Fitting an antibody to a charged helix and its neighbouring loops

A surface rich in arginine and lysine poses an awkward chemical problem. These side chains are long, flexible and well hydrated, so a binder has to replace the water it strips from their charged tips while also fitting against their greasy stems. Our target, a YlxR domain-containing protein from Bacillota, presents such a helix beside loops that mix polar and hydrophobic groups.

The target sequence is: MKEKPLRLDCVNNIRKEKDSLLRIVLTPSGTVEVDPTGKMNGRGAYLTPDTQTLEKAIKTKRLEKTLGVVIDEKVYQKIRRYLVD

The starting antibody Fv is: VH: QVQLQQSGAELVKPGASVKLSCKASGYTFTNHFMQWVKQRPGQGLEWIGEIYPGNSDTNYNQKFKGKATLTVDTSSSTAYMQLSSLTSEDSAVYYCANLKRPAAYWGQGTTLTVSS VL: DVVMTQTPLSLPVSLGDQASISCRSSQSFVPKLSAPLFHWYLQKPGQSPKLLIYKASNRASGVPDRFSGSGSGTDFTLKISRVEAEDLGVYFCSQRSVDALTFGGGTKLEIK

The predicted pose of the binder on its target:
Amino acid sequence: MKEKPLRLDCVNNIRKEKDSLLRIVLTPSGTVEVDPTGKMNGRGAYLTPDTQTLEKAIKTKRLEKTLGVVIDEKVYQKIRRYLVD
Amino acid sequence: QVQLQQSGAELVKPGASVKLSCKASGYTFTNHFMQWVKQRPGQGLEWIGEIYPGNSDTNYNQKFKGKATLTVDTSSSTAYMQLSSLTSEDSAVYYCANLKRPAAYWGQGTTLTVSS
Amino acid sequence: DVVMTQTPLSLPVSLGDQASISCRSSQSFVPKLSAPLFHWYLQKPGQSPKLLIYKASNRASGVPDRFSGSGSGTDFTLKISRVEAEDLGVYFCSQRSVDALTFGGGTKLEIK
């Protein structure tokens, strides 16, 4: 009856349960933040938090294209801390 | 095989600084965070911070900001932790660790004794 | 500041008993990310910690099947179905949180 919410992994172009994805948010103040709880205000982009996906995100700039902003390397470094593999 | 070889025990006076080392082998040093952990006698494990050797990016437990400084030398695959302004509260065993799953690797620990 | 609370702090057992150790995080990640970031370590006397269970439920190499882990969200459990002498030591949980890698306070498993 109740379906779990799905979100697009913008790097791999697959829909997965929101709870399996890491959210990266463009805040109203214009900063890009890692949002592991999913509760921060702003426009979100989601990716699977594994090494292959992060490397692909850096190479292809999919997070930047999705959020419409240049992403500081420090944000990618924060994502690296949450990789599950 | 992966190995983290830590420097030997240190006996130092209060107010001094010390630099502990951790030499890594058996994996690509620049591609994995190095963690540093404190354990006082009879107590639990306390995370100090981490460094990514590929770009020297660091992240510290707030409690250890100003106390610990993490650096690396990628040419020797060696991580360092400098502890400053030593007090008796800094007496502990210090571990370096690569906590990659499904295997985690811990150094053998370095005992630091701060004594007058 | 995330706190990992382990219970009990000391767990005296007889050989052959079942043992159960609990770990609770003061803060939860997205539920399916909490378990992949959660691990158990065993530290035997005079040794470095060694990985016992990773991603909440997976036994590390060489770990006997009498060890099992479970849990998600904020609550995790380690069980030993039949305690043996080689199992004695201090058990630590750990989890990656928003700002830090955090360890539990430890549970000393000891013979009565």
């Amino acid at each position: 009856m109740k379906e779990k919410p799905l979100r697009l992994d913008c790097v791999n172009n697959i829909r997965k349960e929101k709870d399996s994805l890491l959210r990266i948010v463009l805040t109203p103040s214009g900063t890009v933040e890692v949002d592991p709880t999913g509760k921060m205000n702003g426009r979100g982009a989601y990716l699977t938090p594994d090494t292959q996906t992060l490397e692909k995100a850096i190479k292809t700039k999919r997070l930047e294209k999705t959020l419409g902003v240049v992403i500081d390397e420090k944000v990618y470094q924060k994502i690296r801390r949450y990789l599950v593999d | 095989q992966v190995q983290l070889q830590q420097s030997g025990a240190e006996l130092v006076k209060p107010g001094a600084s010390v630099k502990l080392s951790c030499k890594a082998s058996g994996y690509t040093f620049t591609n994995h965070f190095m963690q540093w952990v404190k354990q006082r006698p009879g107590q639990g494990l306390e995370w100090i911070g981490e460094i990514y050797p590929g770009n020297s990016d660091t992240n510290y437990n707030q409690k250890f900001k100003g106390k610990a400084t993490l650096t690396v030398d990628t040419s020797s695959s060696t991580a360092y932790m400098q502890l400053s302004s030593l007090t008796s509260e800094d007496s502990a065993v210090y571990y370096c660790a690569n906590l990659k799953r499904p295997a985690a690797y811990w150094g053998q620990g370095t005992t630091l004794t701060v004594s007058s | 500041d995330v706190v990992m609370t382990q219970t009990p702090l000391s767990l005296p057992v007889s050989l052959g008993d079942q043992a159960s150790i609990s770990c609770r995080s003061s803060q939860s990640f997205v539920p399916k990310l909490s378990a992949p970031l959660f691990h158990w370590y065993l530290q035997k006397p005079g040794q470095s910690p060694k990985l016992l269970i990773y991603k909440a439920s997976n036994r590390a190499s060489g770990v006997p099947d009498r060890f099992s882990g479970s849990g998600s969200g904020t609550d995790f459990t380690l069980k030993i179905s039949r305690v043996e002498a080689e199992d004695l030591g201090v058990y630590f949980c750990s989890q990656r949180s928003v700002d830090a890698l955090t360890f539990g306070g430890g549970t000393k498993l000891e013979i009565k």

All structures and binding changes here are computed, and none is measured in the lab. Numbering runs sequentially along each chain and follows no antibody scheme.

At the start, the heavy chain faces the helix. Heavy-chain Glu50 and Asp57 form salt bridges with target Arg81, while heavy-chain Phe33 and Tyr52 lie against target Arg80. The light chain covers the target's Asp19, Ser20, Pro36, Tyr82 and Val84. Each mutant is compared with the parent sequence, meaning the best design so far.

Heavy-chain Y52S and R101W with light-chain F29L and L33F: a large predicted impairment. No reliable pose emerges. Heavy-chain Tyr52 had rested on target Gln77 and Arg80, and light-chain Phe29 on target Pro36 and Tyr82, whereas the other two positions only grazed the target. Removing two rings may cost packing, but the four mutations cannot be separated.

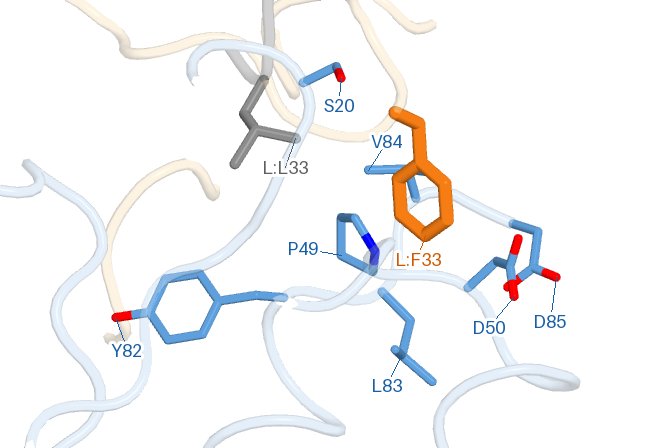
Light-chain L33F is overlaid on the parent's pose near target Pro49, Tyr82 and Val84, with the old side chain gray, the new one orange and target residues blue. These views use one predicted model apiece and draw its polar contacts as dashes; the discussion ignores those that don't recur across predictions.

In comparison to the parent sequence, the mutant carrying heavy-chain D57F and light-chain L33T and P36L shows a steep loss of predicted affinity. Its placement is uncertain. Phenylalanine cannot reproduce the salt bridge from heavy-chain Asp57 to target Arg81, and replacing light-chain Pro36, which sat against target Val84, may also loosen its loop.

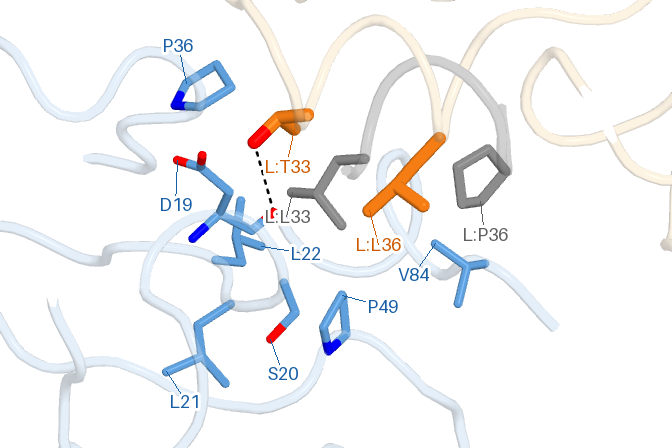
Light-chain L33T and P36L are shown with target Leu21, Leu22 and Val84.

Binding after heavy-chain F33W and Y52L with light-chain K32G and S97W is predicted to remain comparable. The antibody, however, docks differently. The two heavy-chain positions leave the helix for target Gln52, Asn12 and Ile14, and light-chain position 32 gives up its salt bridge to target Glu17. This mutant therefore says little about the original site, and the parent stays.

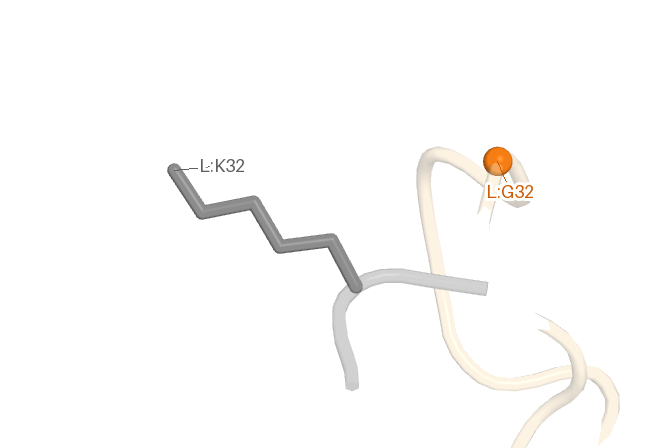
Light-chain K32G is shown with the old binder overlaid on the new pose and no target residue near enough to draw.

Consider heavy-chain D57T with light-chain L33F and S97D, which are expected to worsen binding greatly. There is no dependable complex to inspect. Threonine removes a negative charge from beside target Arg81, while aspartate adds one at a position whose backbone had hydrogen-bonded to target Tyr82. Either could contribute, as could the bulkier phenylalanine.

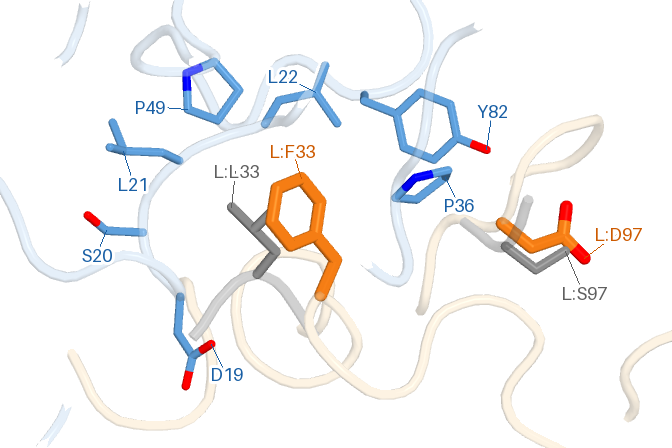
Light-chain L33F and S97D are shown with target Leu22, Pro36 and Tyr82.

Heavy-chain F33W with light-chain V30N and L33A: a severe modelled impairment, with no settled pose. Tryptophan enlarges the ring that lay on target Arg80 and Arg81. Asparagine replaces a valine that touched target Asp19 and Thr37, and alanine shortens a leucine at the edge of contact. Which change matters is unresolved.

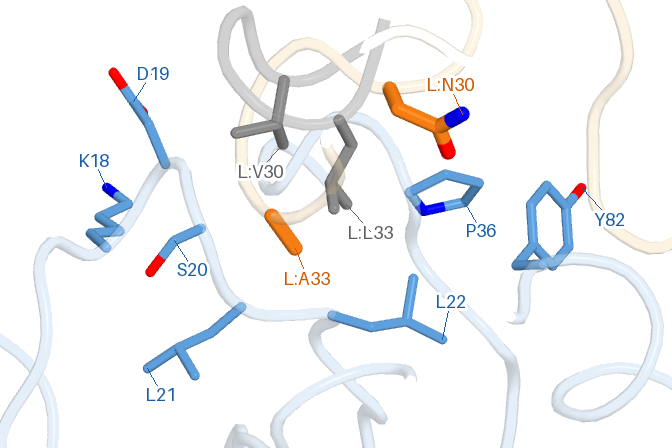
Light-chain L33A and V30N are overlaid on the parent's pose near target Asp19, Leu21 and Pro36.

Relative to the parent sequence, the mutant carrying light-chain L33W alone shows a loss of predicted affinity. Where leucine only brushed the surface, tryptophan presses on target Ser20, Leu21, Leu22, Pro49 and Tyr82. Its neighbours pay for this: light-chain Phe29 leaves target Pro36, Val30 leaves target Asp19, and Lys32 trades its salt bridge for a backbone hydrogen bond. The large ring seems to displace its own loop, so more contact at one residue need not help the whole.

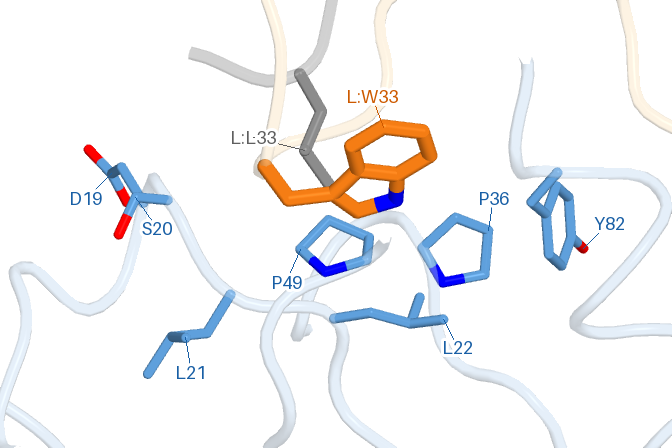
Light-chain L33W is shown with target Ser20, Leu21, Leu22, Pro49 and Tyr82.

Binding after heavy-chain Y52Q is predicted to deteriorate sharply. This single mutation is enough to leave the pose undefined. Tyrosine had offered a broad, flat face to target Gln77 and Arg80, and a flexible glutamine probably cannot provide the same support.

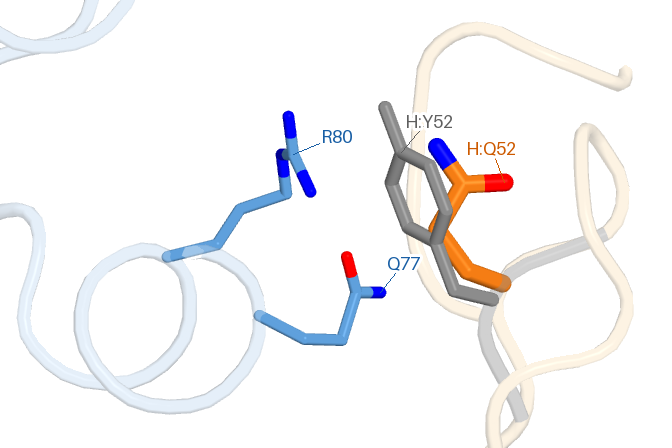
Heavy-chain Y52Q is overlaid on the parent's pose beside target Gln77 and Arg80.

Consider light-chain V30N, K32Y and P36K, which are expected to improve binding greatly. Asn30 keeps the backbone hydrogen bond to target Pro36, and Lys36 touches target Val84 as the proline did. Tyr32 still covers target Asp19 and Ser20, giving up the salt bridge to target Glu17 but also ending a close approach of like charges with target Lys4. Relief of that repulsion may help, though no mutation is isolated. All three enter the parent sequence.

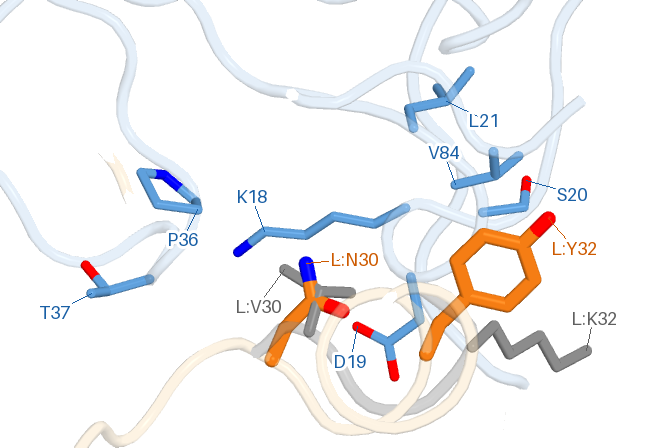
Light-chain V30N and K32Y are shown with target Asp19, Ser20 and Pro36.

Heavy-chain F33R and Y52H with light-chain F29Y and L33V: a large predicted impairment. The mutant finds no convincing pose. Arginine brings positive charge to a position facing target Arg80 and Arg81, which is plausibly repulsive. The tyrosine on target Arg80 is also gone, and both light-chain mutations alter residues that touched target Pro36.

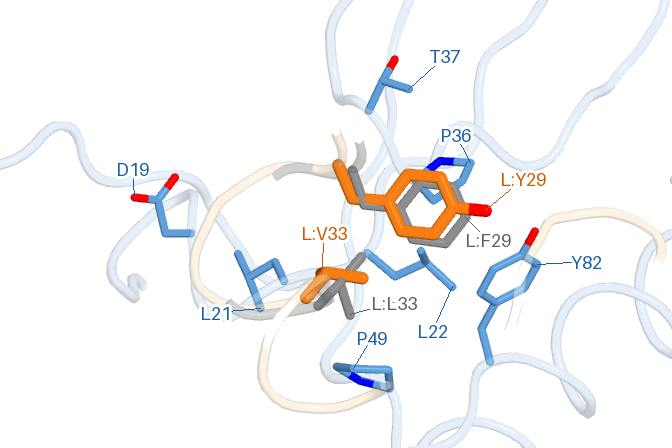
Light-chain F29Y and L33V are shown with target Leu22, Pro36 and Tyr82.

In comparison to the parent sequence, the mutant carrying heavy-chain D57N and N59R and light-chain R96D shows a major loss of computed affinity. All three positions surround target Arg81. Heavy-chain Asn57 offers it a hydrogen bond in place of a salt bridge, and heavy-chain Arg59 puts a like charge beside it. Light-chain Asp96 might have compensated, but it hardly reaches the arginine. An opposite charge presumably helps only when well placed.

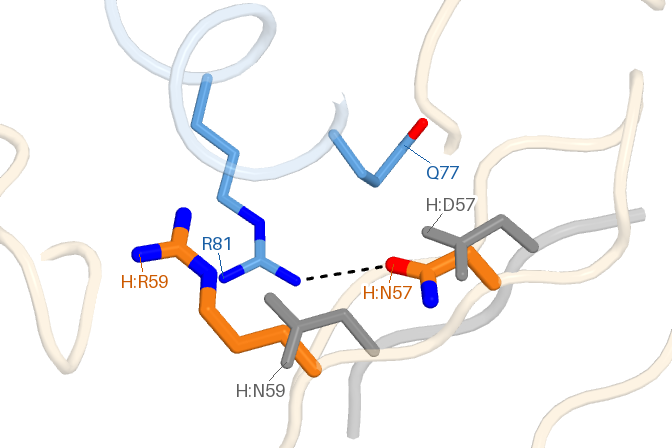
Heavy-chain D57N and N59R are shown with target Gln77 and Arg81.

Binding after light-chain F29V, Y32L and V98M is predicted to stay about level. Val29 nearly loses touch with the target, Leu32 keeps only target Asp19, and Met98 retains the backbone hydrogen bond to target Tyr82. Light-chain Arg96 gains a hydrogen bond to the backbone of target Arg81 as heavy-chain Glu50 loses its salt bridge there. The contacts do not explain why these losses cost so little. The parent is kept.

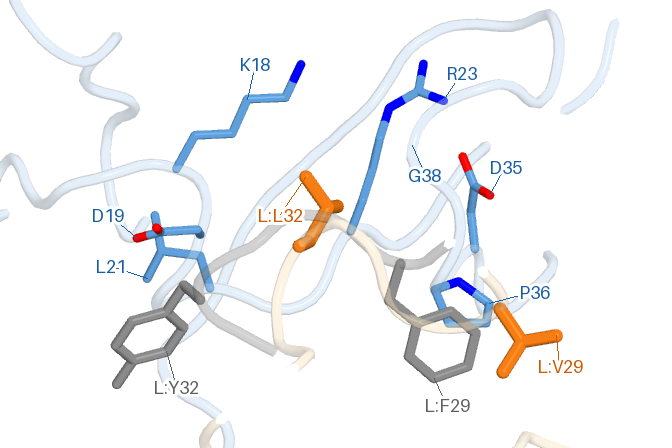
Light-chain Y32L and F29V are shown near target Asp19, Leu21 and Pro36, with the old binder overlaid on the new pose.

Consider heavy-chain F33V and N59V with light-chain N30D, which are expected to weaken binding severely. No trustworthy pose results. The valines replace two residues that lay against target Arg81, and the aspartate brings negative charge near target Asp19. Poorer packing and repulsion are both possible causes.

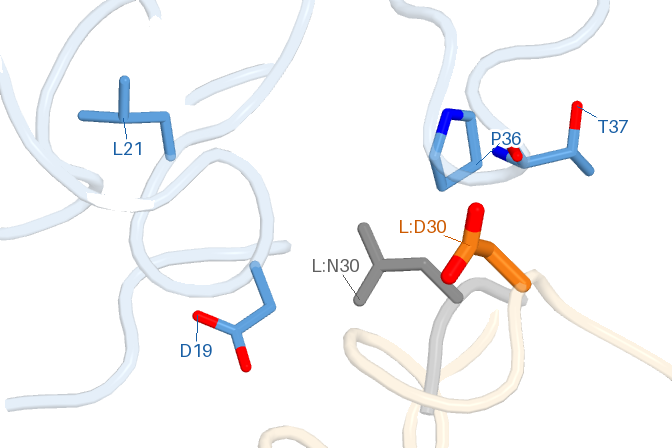
Light-chain N30D is shown with target Asp19, Leu21, Pro36 and Thr37.

Heavy-chain D57Y with light-chain Y32I, L33F and L37M: a large modelled impairment. Light-chain Ile32 and Met37 keep their predecessors' contacts, and light-chain Phe33 spreads over target Leu21, Leu22, Pro49 and Tyr82, while light-chain Phe29 loses Tyr82. Heavy-chain Tyr57 lies on target Lys74 and Gln77 but cannot form the salt bridge to Arg81. The added packing apparently fails to repay these losses.

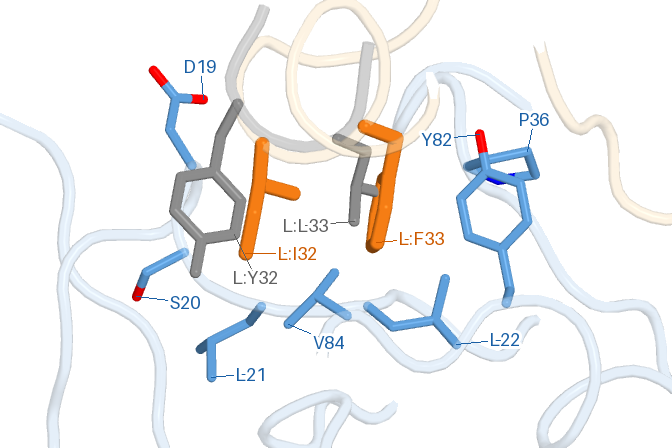
Light-chain L33F and Y32I are shown with target Asp19, Leu22 and Tyr82.

Against the parent sequence, the mutant carrying only heavy-chain Y52H shows a steep loss of predicted affinity. Histidine still touches target Arg80, but heavy-chain Glu50 loses its salt bridge to target Arg81 and heavy-chain Asn55 its hydrogen bond to target Gln77. Taken with the glutamine result, this suggests that the larger tyrosine ring helps hold its neighbours in position.

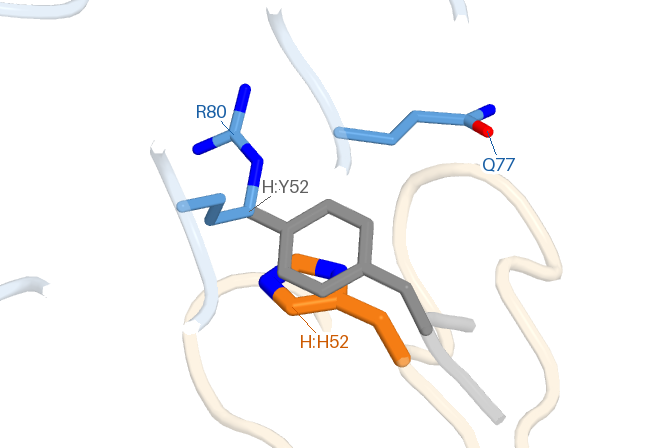
Heavy-chain Y52H is shown with target Gln77 and Arg80.

Binding after light-chain F29L alone is predicted to improve. Leucine keeps the contact with target Pro36 and gives up the one with target Tyr82, so the contacts do not account for the gain. A smaller hydrophobic group may simply fit more easily. The mutation joins the parent sequence, although it appeared earlier in a mutant that fared badly: a group's result is no verdict on each member.

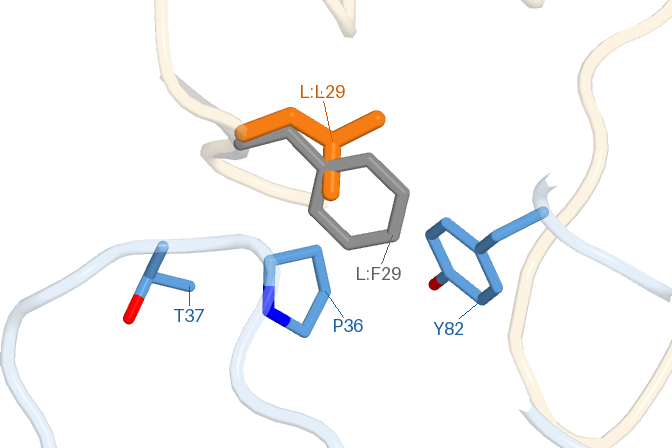
Light-chain F29L is shown with target Pro36, Thr37 and Tyr82.

Consider heavy-chain F33D and D57E with light-chain V98E, which are expected to worsen binding greatly. Heavy-chain Asp33 forms a salt bridge with target Arg81, but the longer heavy-chain Glu57 loses its own and approaches the like charge of target Glu73. Light-chain Glu98 meets target Tyr82 much as valine did. The misplaced carboxylate at position 57 is a plausible cause, though it is not tested alone.

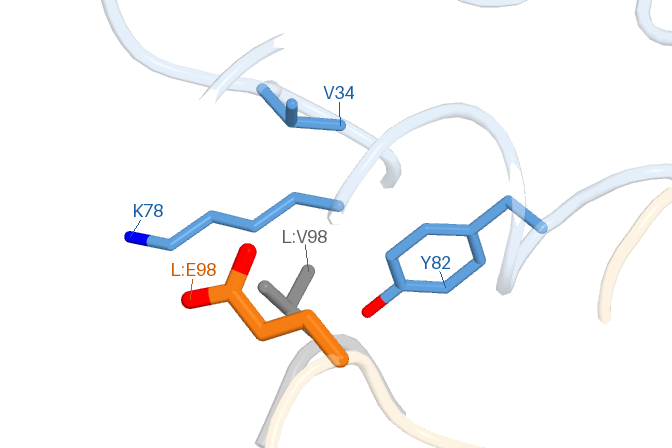
Light-chain V98E is shown with target Val34, Lys78 and Tyr82.

Heavy-chain F33Q, Y52Q and N59E with light-chain R96Q: a severe predicted impairment, leaving no credible pose. All four original residues packed on target Arg80 or Arg81, and heavy-chain Tyr52 and light-chain Arg96 also made hydrogen bonds there. Y52Q was damaging by itself in an earlier parent, so it may suffice as an explanation.

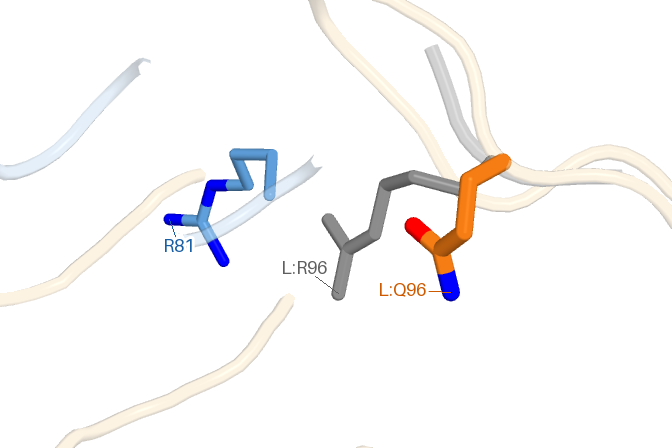
Light-chain R96Q is shown with target Arg81.

In comparison to the parent sequence, the mutant carrying heavy-chain F33D and light-chain S34A, V98N and L101I shows a gain in predicted affinity. Where phenylalanine only packed, heavy-chain Asp33 forms salt bridges with both target Arg80 and Arg81. Heavy-chain Asp57, retained this time, adds one to target Lys74, although heavy-chain Tyr52 loses a hydrogen bond and Asn59 a packing contact. Light-chain Asn98 preserves the backbone bond to target Tyr82, and light-chain positions 34 and 101 make no lasting contact. Better charge pairing is a reasonable inference, but credit belongs to the set, and all four are kept.

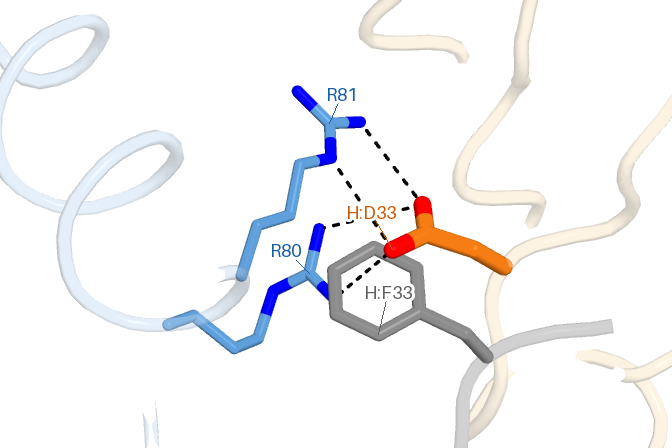
Heavy-chain F33D is shown with target Arg80 and Arg81.

This mutant is the best overall, with a confidently modelled interface and far better predicted binding than the start. It carries heavy-chain F33D and light-chain F29L, V30N, K32Y, S34A, P36K, V98N and L101I.

Its sequence is: VH: QVQLQQSGAELVKPGASVKLSCKASGYTFTNHDMQWVKQRPGQGLEWIGEIYPGNSDTNYNQKFKGKATLTVDTSSSTAYMQLSSLTSEDSAVYYCANLKRPAAYWGQGTTLTVSS VL: DVVMTQTPLSLPVSLGDQASISCRSSQSLNPYLAAKLFHWYLQKPGQSPKLLIYKASNRASGVPDRFSGSGSGTDFTLKISRVEAEDLGVYFCSQRSNDAITFGGGTKLEIK

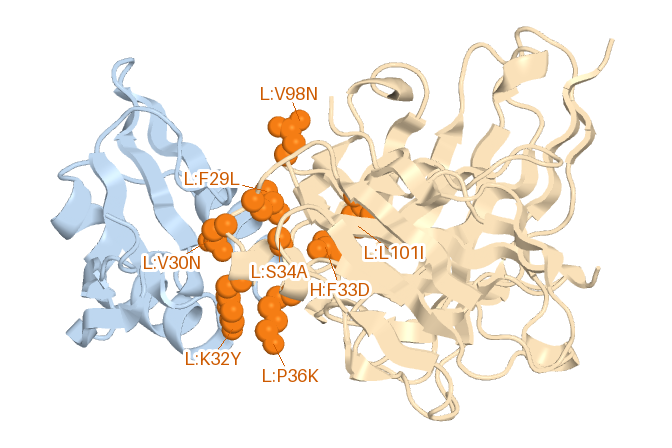
The final complex is shown with the target pale blue, the binder pale orange and the side chains that differ from the start as orange spheres.

On the target's helix, the predictions favor carefully placed acids. Heavy-chain Asp33, Glu50 and Asp57 surround target Arg81 and between them also pair with Arg80 and Lys74, while light-chain Asp99 pairs with target Lys78. Heavy-chain position 52 needs its tyrosine against target Arg80, since neither glutamine nor histidine substitutes for it.

On the target's loops, the predictions favor moderate hydrophobic side chains and backbone hydrogen bonds. Light-chain Leu29 and Leu33 meet target Pro36, and light-chain Tyr32 and Leu37 cover target Val84. Light-chain Asn30 bonds to the backbone of target Leu21 and Pro36, and the backbone of light-chain Asn98 and Asp99 holds target Tyr82.

The predictions disfavor tryptophan at light-chain position 33. On the weaker evidence of combined mutations, they also argue against any other replacement tried for that leucine, against new positive charge facing the target's arginines, and against lengthening or neutralizing heavy-chain Asp57.